The thioredoxin surface around the active-site cysteines poses a mixed chemical problem. It presents an exposed tryptophan, aliphatic side chains and open backbone groups, bordered by both acidic and basic residues. A binder has to cover the nonpolar parts while satisfying the polar groups that it takes out of water.

Target thioredoxin: MELLEVDLVKAILSKEEFELALKEAGERLVAVDFSATWCGPCRTIKPLFRSLSLKYEDVVFLEVDADECEELLRDLEIICIPTFQFYKNEEKVGEFCGAVKEKLEAIIAELK

Starting 89-residue minibinder: GYSLEELERLIDKMLSEALQMKRIKGASASIEVTSKGRRYANFTLLILKPGEKEPVPHDFRFFLPEKKADFERFKRRILREFREYVADR

Predicted complex (target, then binder):
């Protein structure tokens, strides 16, 4: 395909990459999508997550695949898929479980 | 570890406790396995939202605990998620 999907979502492949991304974001809001390819609801909400990355250029958007990053998910005690977590200054400031589009939009608008 | 029977008893208890929540009108679960062998549960709750005539199904997916020692923590965590979800309207 000559064209790629345009978005600002960074794929996180390890716990170390996750921690570095949080550090580099500083005071900016970081929105994290913990998902899995086998998860239908995850796939359904992903286009919204990607579109939000273009709308809120001052927010850092990360995606973490549960099957690729099992250690990270265990360390963060993530058992619900999808889970969305929100960080500022390397500290979690919000979290919710499930593919709830209205909550995703609202919490980013509130916390940015 | 734990047996399938122990897991089924945990799940049944969680469904019973979920049904005690006023807005939850039905509850069921299935146990599934990812391609990498990790087990998860799909909970389907029939939730009646304010102003609606009929309850609507909502699906929740949770990775299952690896040890029986984690059953009570798992149950409390999941029931809290259900309670918060129905409180959000």
């Amino acid at each position: 395909m000559e064209l790629l999907e345009v978005d600002l979502v960074k794929a996180i492949l390890s716990k170390e990459e996750f921690e570095l991304a949080l550090k580099e974001a500083g005071e900016r809001l970081v929105a994290v999508d913990f998902s899995a390819t086998w998860c239908g609801p995850c796939r359904t909400i992903k286009p919204l997550f990607r579109s939000l990355s273009l709308k809120y250029e001052d927010v850092v958007f990360l995606e973490v695949d549960a099957d690729e990053c099992e250690e990270l998910l265990r360390d963060l005690e993530i058992i619900c898929i999808p889970t969305f977590q929100f960080y500022k200054n390397e500290e979690k400031v919000g979290e919710f479980c499930g593919a709830v589009k209205e909550k995703l939009e609202a919490i980013i608008a509130e916390l940015k | 570890g734990y047996s399938l029977e122990e897991l089924e008893r945990l799940i049944d208890k969680m469904l019973s406790e979920a049904l005690q929540m006023k807005r939850i009108k039905g509850a069921s679960a299935s146990i599934e396995v990812t391609s990498k062998g990790r087990r998860y549960a799909n909970f389907t709750l029939l939730i009646l939202k304010p102003g609606e005539k009929e309850p609507v199904p909502h699906d929740f997916r949770f990775f299952l605990p690896e040890k029986k020692a984690d059953f009570e923590r798992f149950k409390r965590r999941i029931l809290r998620e259900f309670r918060e979800y129905v409180a959000d309207r």

All structures and binding effects here are computational estimates that experiments would have to confirm.

In the starting model, the binder's third strand formed backbone hydrogen bonds with target Ile79 and Ile81. Its first two strands met target Trp38, and its second helix ran past target Ile79 toward Val100 and Lys103. This design served as the first lead, and each mutant was made from, and compared with, the current lead.

## Mutant 1: Arg73Pro

Arg73Pro was predicted to be tolerated, with no real change in rank, and was not kept. Binder Arg73, in the second helix, had formed a salt bridge with target Glu77, whereas proline made no lasting contact. That bridge appeared dispensable.

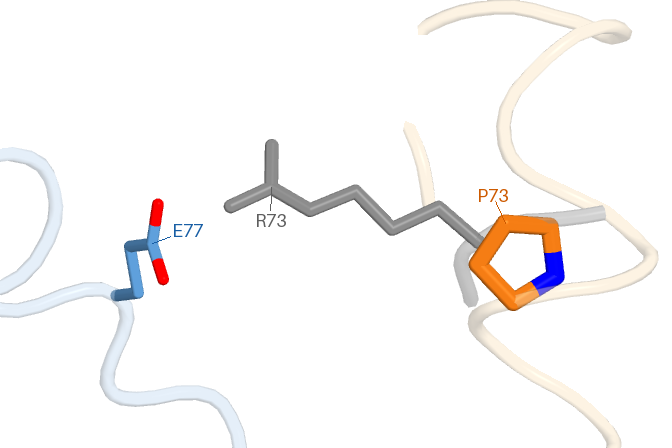
Arg73Pro beside target Glu77, with the old side chain in gray, the new one in orange and the target in blue. Throughout, dashed lines are the polar contacts of just the one model drawn; the description keeps to bonds found in a majority of the models.

## Mutant 2: Lys53Glu

Lys53Glu ranked level with the current lead, which stayed in place. Neither side chain at this binder loop position engaged the target consistently, which probably explains why reversing the charge mattered so little.

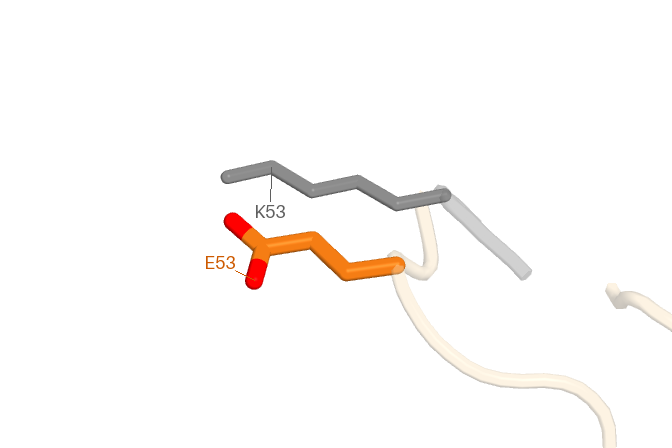
Lys53Glu, with no target residue near enough to draw.

## Mutant 3: Phe63Thr

Phe63Thr ranked lower. From the third strand, binder Phe63 had rested against target Trp38, Ala66, Ile79 and Ile81, while its backbone hydrogen-bonded to that of Ile79. The mutant could not be placed reliably on the target, plausibly because a small, polar threonine cannot cover so broad a nonpolar patch.

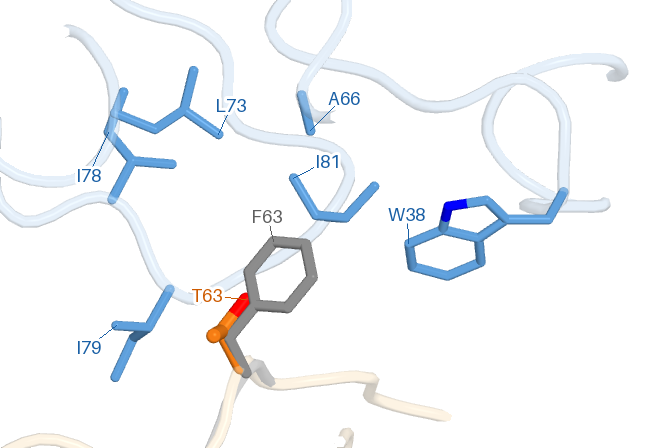
Phe63Thr laid onto the lead's pose, with target Trp38, Ala66, Ile79 and Ile81.

## Mutant 4: Phe63Lys

Phe63Lys was predicted to be damaging, and its binding mode was also uncertain. Lysine has more reach than threonine, but it would bring a charge among the nonpolar target residues that the ring had covered. Length alone seemed insufficient.

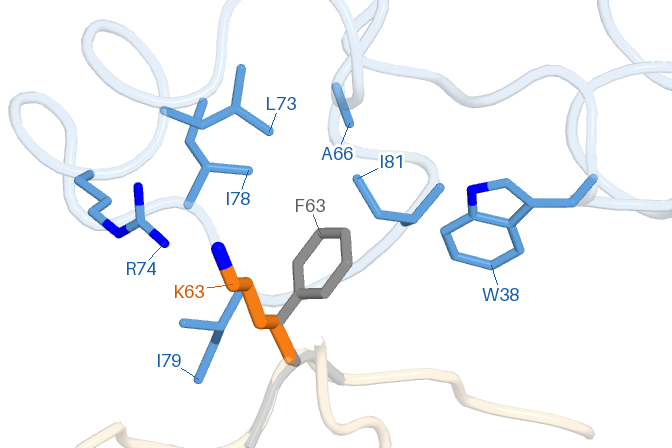
Phe63Lys superimposed on the lead's pose, with target Trp38, Ala66, Arg74, Ile79 and Ile81.

## Mutant 5: Arg77Trp

With Arg77Trp, the design ranked lower. Binder Arg77, in the second helix, had donated a hydrogen bond to the backbone of target Glu77 and leaned on target Ile79. No dependable arrangement emerged for tryptophan, whose rigid ring may be unable to combine those polar and nonpolar roles.

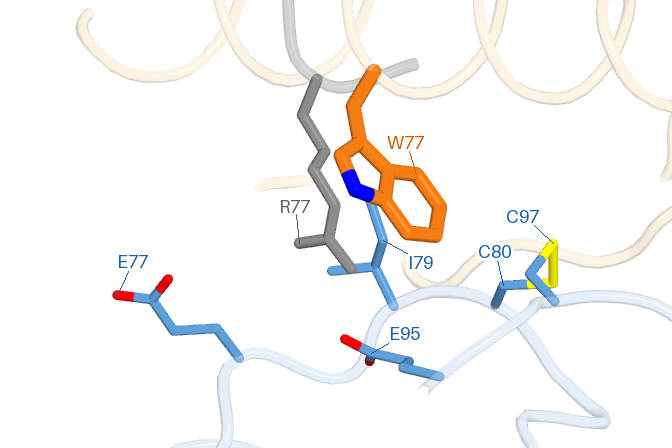
Arg77Trp near target Glu77, Ile79, Cys80 and Cys97.

## Mutant 6: Arg38Asn

Arg38Asn fell below the current lead. Binder Arg38, on the second strand, lay near target Arg74, an apparently repulsive pairing. Yet neutral asparagine left the complex poorly defined, a result that this contact did not explain.

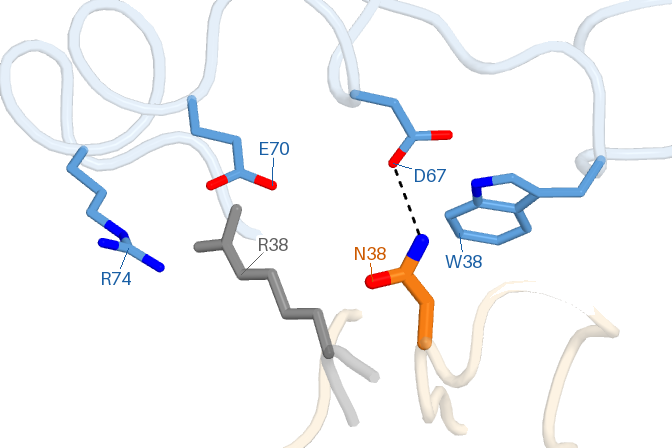
Arg38Asn with target Trp38, Asp67, Glu70 and Arg74.

## Mutant 7: Arg38Gln

Arg38Gln also ranked lower. Glutamine removed the same charge near target Arg74 while keeping more length, but again gave no reliable placement. Target Asp67 and Glu70 were nearby too, so arginine may have suited the wider electrostatic surroundings.

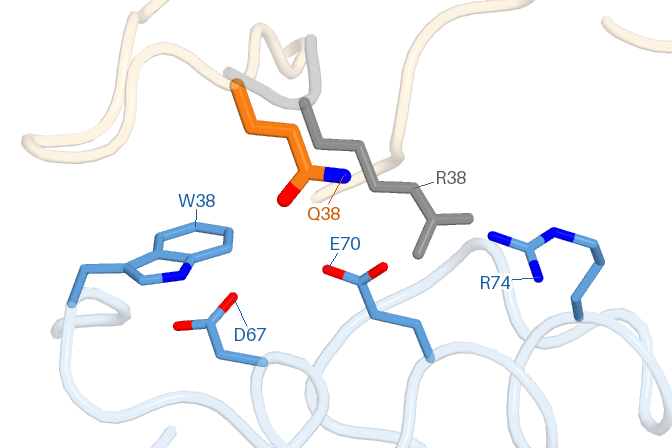
Arg38Gln with target Trp38, Asp67, Glu70 and Arg74.

## Mutant 8: Arg38Asp

The prediction for Arg38Asp was damaging, and the starting design remained the current lead. Aspartate could in principle pair with target Arg74, but no well-defined complex resulted. All three replacements were shorter than arginine and lacked its positive charge, so either property might have mattered.

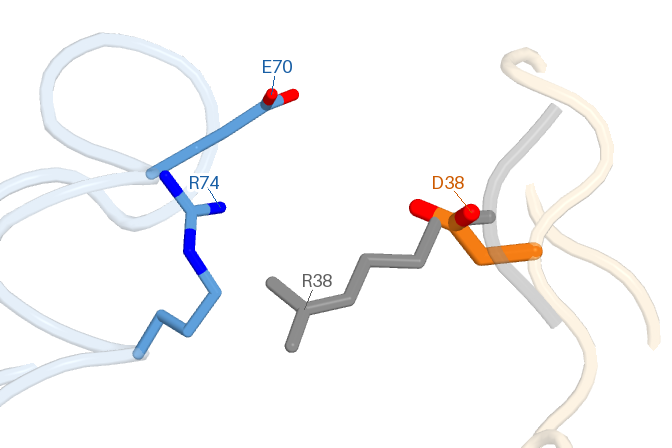
Arg38Asp near target Glu70 and Arg74.

## Mutant 9: Phe60Leu

Phe60Leu ranked far higher and became the current lead. Binder Phe60, on the third strand, had only grazed target Cys97, and leucine had no persistent target contact. The gains lay elsewhere: binder Arg61 now met target Trp38 and Cys39, and binder Glu81 reached target Cys97. The smaller side chain may have let the strand and helix settle more closely against the target.

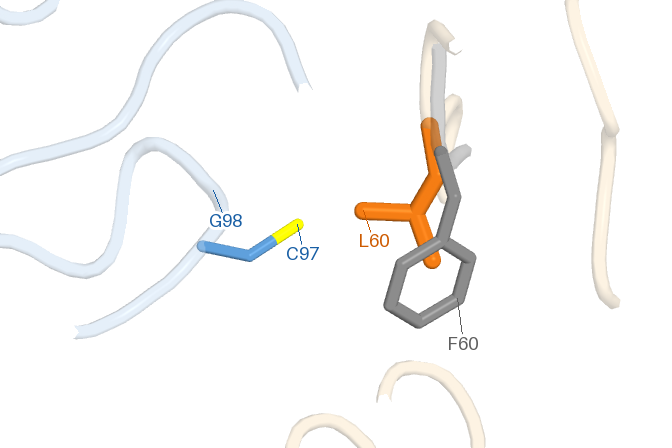
Phe60Leu beside target Cys97 and Gly98.

## Mutant 10: Ile78Ala

Ile78Ala was predicted to be advantageous and was carried forward with Phe60Leu. Binder Ile78, in the second helix, had touched target Ile79, a contact that alanine gave up. Binder Phe62 also lost target Cys97, while binder Tyr85 gained target Gly98. Reduced bulk may have reseated the helix, although the contacts alone did not account for the gain.

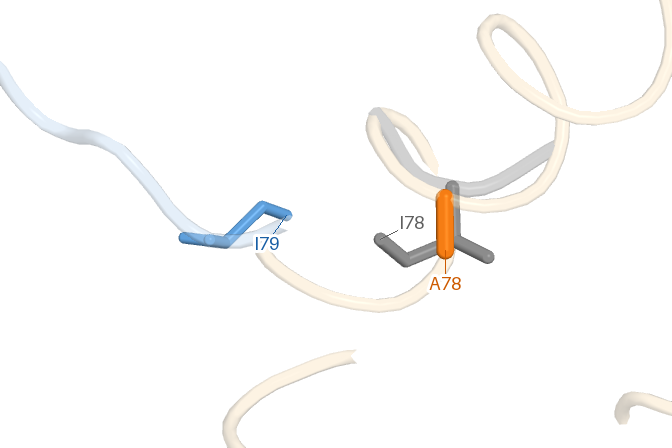
Ile78Ala beside target Ile79.

## Mutant 11: Thr34Tyr + Asp59Met

Thr34Tyr + Asp59Met ranked far lower. On the binder's first strand, tyrosine lay against target Trp38 as threonine had. On the third, methionine only brushed target Pro41, like the aspartate before it. Binder Arg61 lost target Pro41, while binder Arg38 gained salt bridges to target Asp67 and Glu70, and binder Leu60 met target Cys97. The new contacts did not rescue the design, and this pair alone could not show which substitution was responsible.

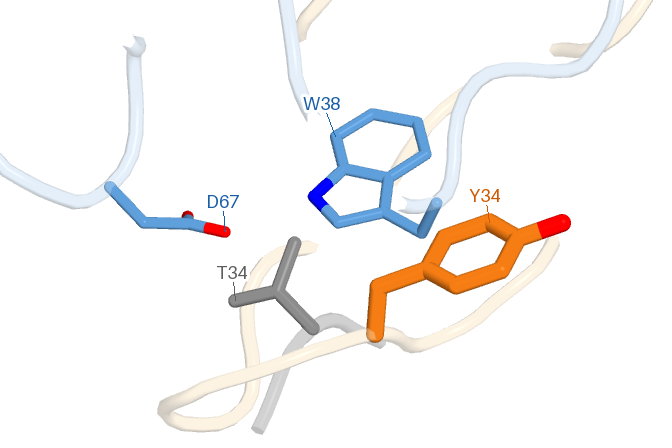
Thr34Tyr from the double mutant, with target Trp38 and Asp67.

## Mutant 12: Thr34Tyr

Thr34Tyr alone was predicted to be severely damaging, so a large drop did not require Asp59Met. Tyrosine still touched target Trp38, but binder Arg61 lost its packing against target Trp38 and Pro41 and instead hydrogen-bonded to the Trp38 backbone. Binder Asp59 and Leu60 gained target Pro41 and Cys97, respectively. The larger ring probably disturbed the fit around the tryptophan.

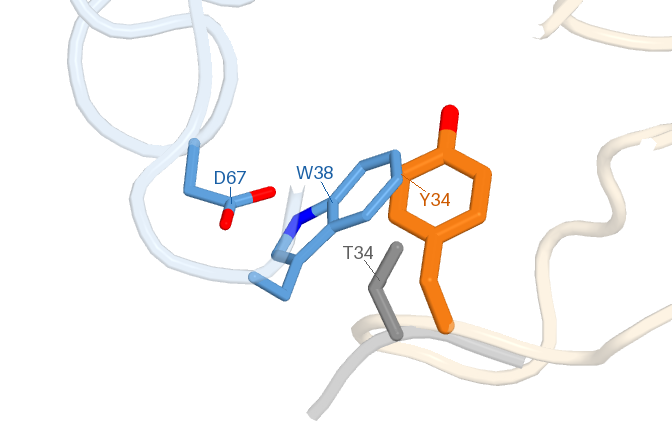
Thr34Tyr alone, with target Trp38 and Asp67.

## Mutant 13: Phe62Tyr

Phe62Tyr dropped far below the current lead. Either ring at this third-strand position contacted target Ile79 and Cys80. However, binder Lys36 lost a hydrogen bond to the target Asp67 backbone, binder Arg61 left target Trp38, and binder Arg77 left target Ile79. New contacts from binder Asp59 to target Pro41, and from binder Leu60 to target Cys80 and Cys97, did not compensate. The added hydroxyl may have been hard to accommodate in these nonpolar surroundings.

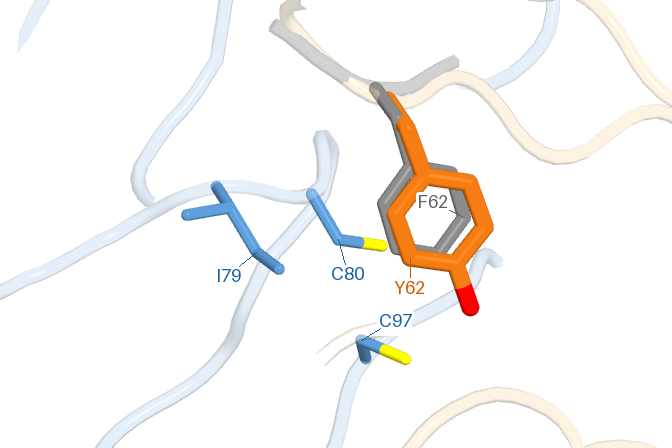
Phe62Tyr with target Ile79, Cys80 and Cys97.

## Mutant 14: Asp59Glu + Arg61Pro

Asp59Glu + Arg61Pro ranked higher, and both third-strand substitutions entered the current lead. The longer Glu59 rested on target Pro41, which aspartate had scarcely reached. Binder Pro61 kept arginine's contacts with target Trp38 and Pro41 and added packing against target Ile81. The backbone hydrogen bond to Ile81 survived, presumably through proline's carbonyl, since proline has no amide hydrogen.

Binder Glu81 also moved from target Cys97 to Cys80, and binder Asp88 gained target Val100. Proline may have stiffened the strand in a suitable shape, but neither substitution was tested alone.

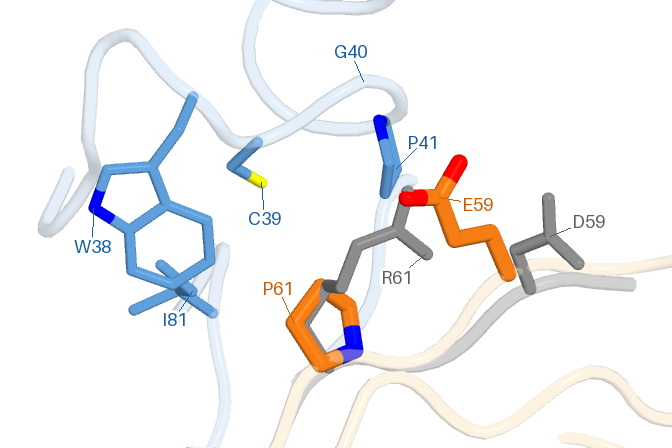
Asp59Glu + Arg61Pro with target Trp38, Cys39, Pro41 and Ile81.

## Mutant 15: Arg77Tyr + Asp88Met

Arg77Tyr + Asp88Met left the ranking essentially unchanged and was not adopted. In the binder's second helix, Tyr77 kept contact with target Ile79 but lost the hydrogen bond to the target Glu77 backbone. Binder Met88 still touched target Val100 and Lys103, without the salt bridge to the latter, and binder Glu81 lost target Cys80. Nonpolar contact may have sufficed, or opposing effects may have cancelled.

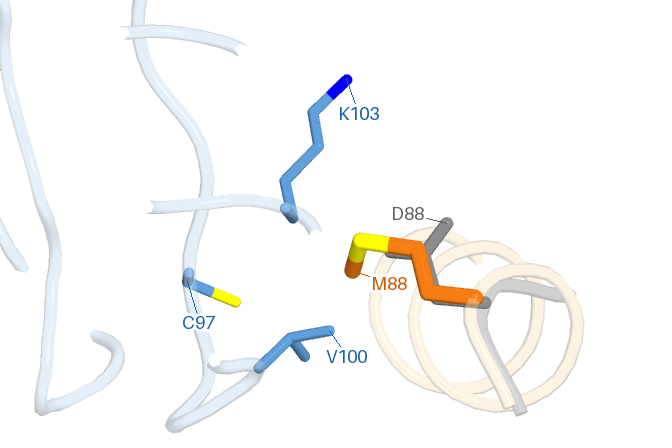
Asp88Met with target Cys97, Val100 and Lys103.

## Mutant 16: Phe63Val

Phe63Val was predicted to be strongly damaging. Valine preserved the backbone hydrogen bond to target Ile79 but lost the ring's packing against target Trp38, Ala66, Ile79 and Ile81. Among other shifts, the salt bridge from binder Glu66 to target Arg74 disappeared. Together with the threonine and lysine results, this suggested a need for both size and nonpolar character.

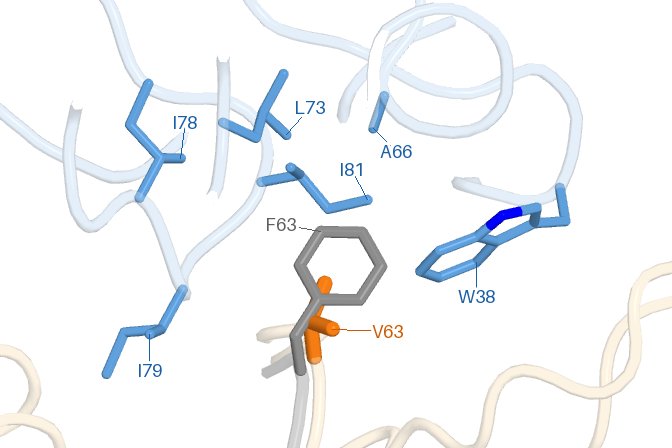
Phe63Val with target Trp38, Ala66, Ile79 and Ile81.

## Mutant 17: Lys25Phe + Val86Ile

Lys25Phe + Val86Ile was predicted to be tolerated, ranking alongside the current lead without replacing it. Binder positions 25, in the first strand, and 86, in the second helix, had no stable target contact before or after. The added nonpolar surface apparently found nothing on the target to cover.

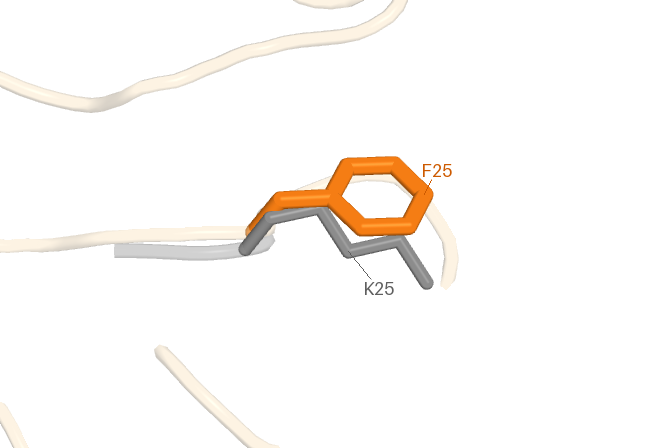
Lys25Phe, with no target residue within drawing distance.

## What the predictions favored

The best design overall was mutant 14, carrying Asp59Glu + Phe60Leu + Arg61Pro + Ile78Ala. It ranked far higher than the start, and its interface was predicted with confidence.

Final sequence: GYSLEELERLIDKMLSEALQMKRIKGASASIEVTSKGRRYANFTLLILKPGEKEPVPHELPFFLPEKKADFERFKRRALREFREYVADR

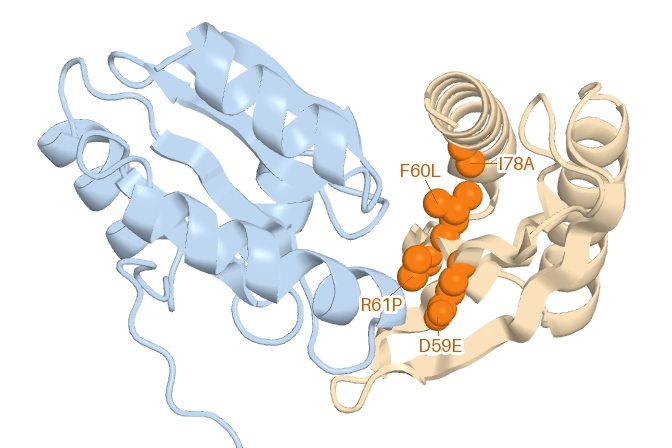
The whole final complex, with the target in pale blue, the binder in pale orange and the side chains that differ from the start as orange spheres.

The predictions favored a binder strand that hydrogen-bonded to the backbone of target Ile79 and Ile81 while covering the nonpolar surface around them and target Trp38. Binder Phe63 outranked every replacement tried, and position 62 preferred phenylalanine to tyrosine. Binder Glu59 and Pro61, as a pair, suited the region near target Pro41. Smaller nonpolar residues were favored at binder positions 60 and 78, even without direct target contact.

Around this core, the models preferred binder Thr34 to a bulky tyrosine, and Arg38 to shorter neutral or acidic residues despite the like charge nearby. Binder position 77 covered target Ile79 with arginine, or with tyrosine when Met88 accompanied it, whereas the salt bridge from binder Arg73 seemed optional. The predictions argued against small or charged residues at binder position 63, a hydroxyl on the ring at 62, tyrosine at 34, tryptophan at 77, and removing Arg38 on the evidence of one apparently repulsive contact.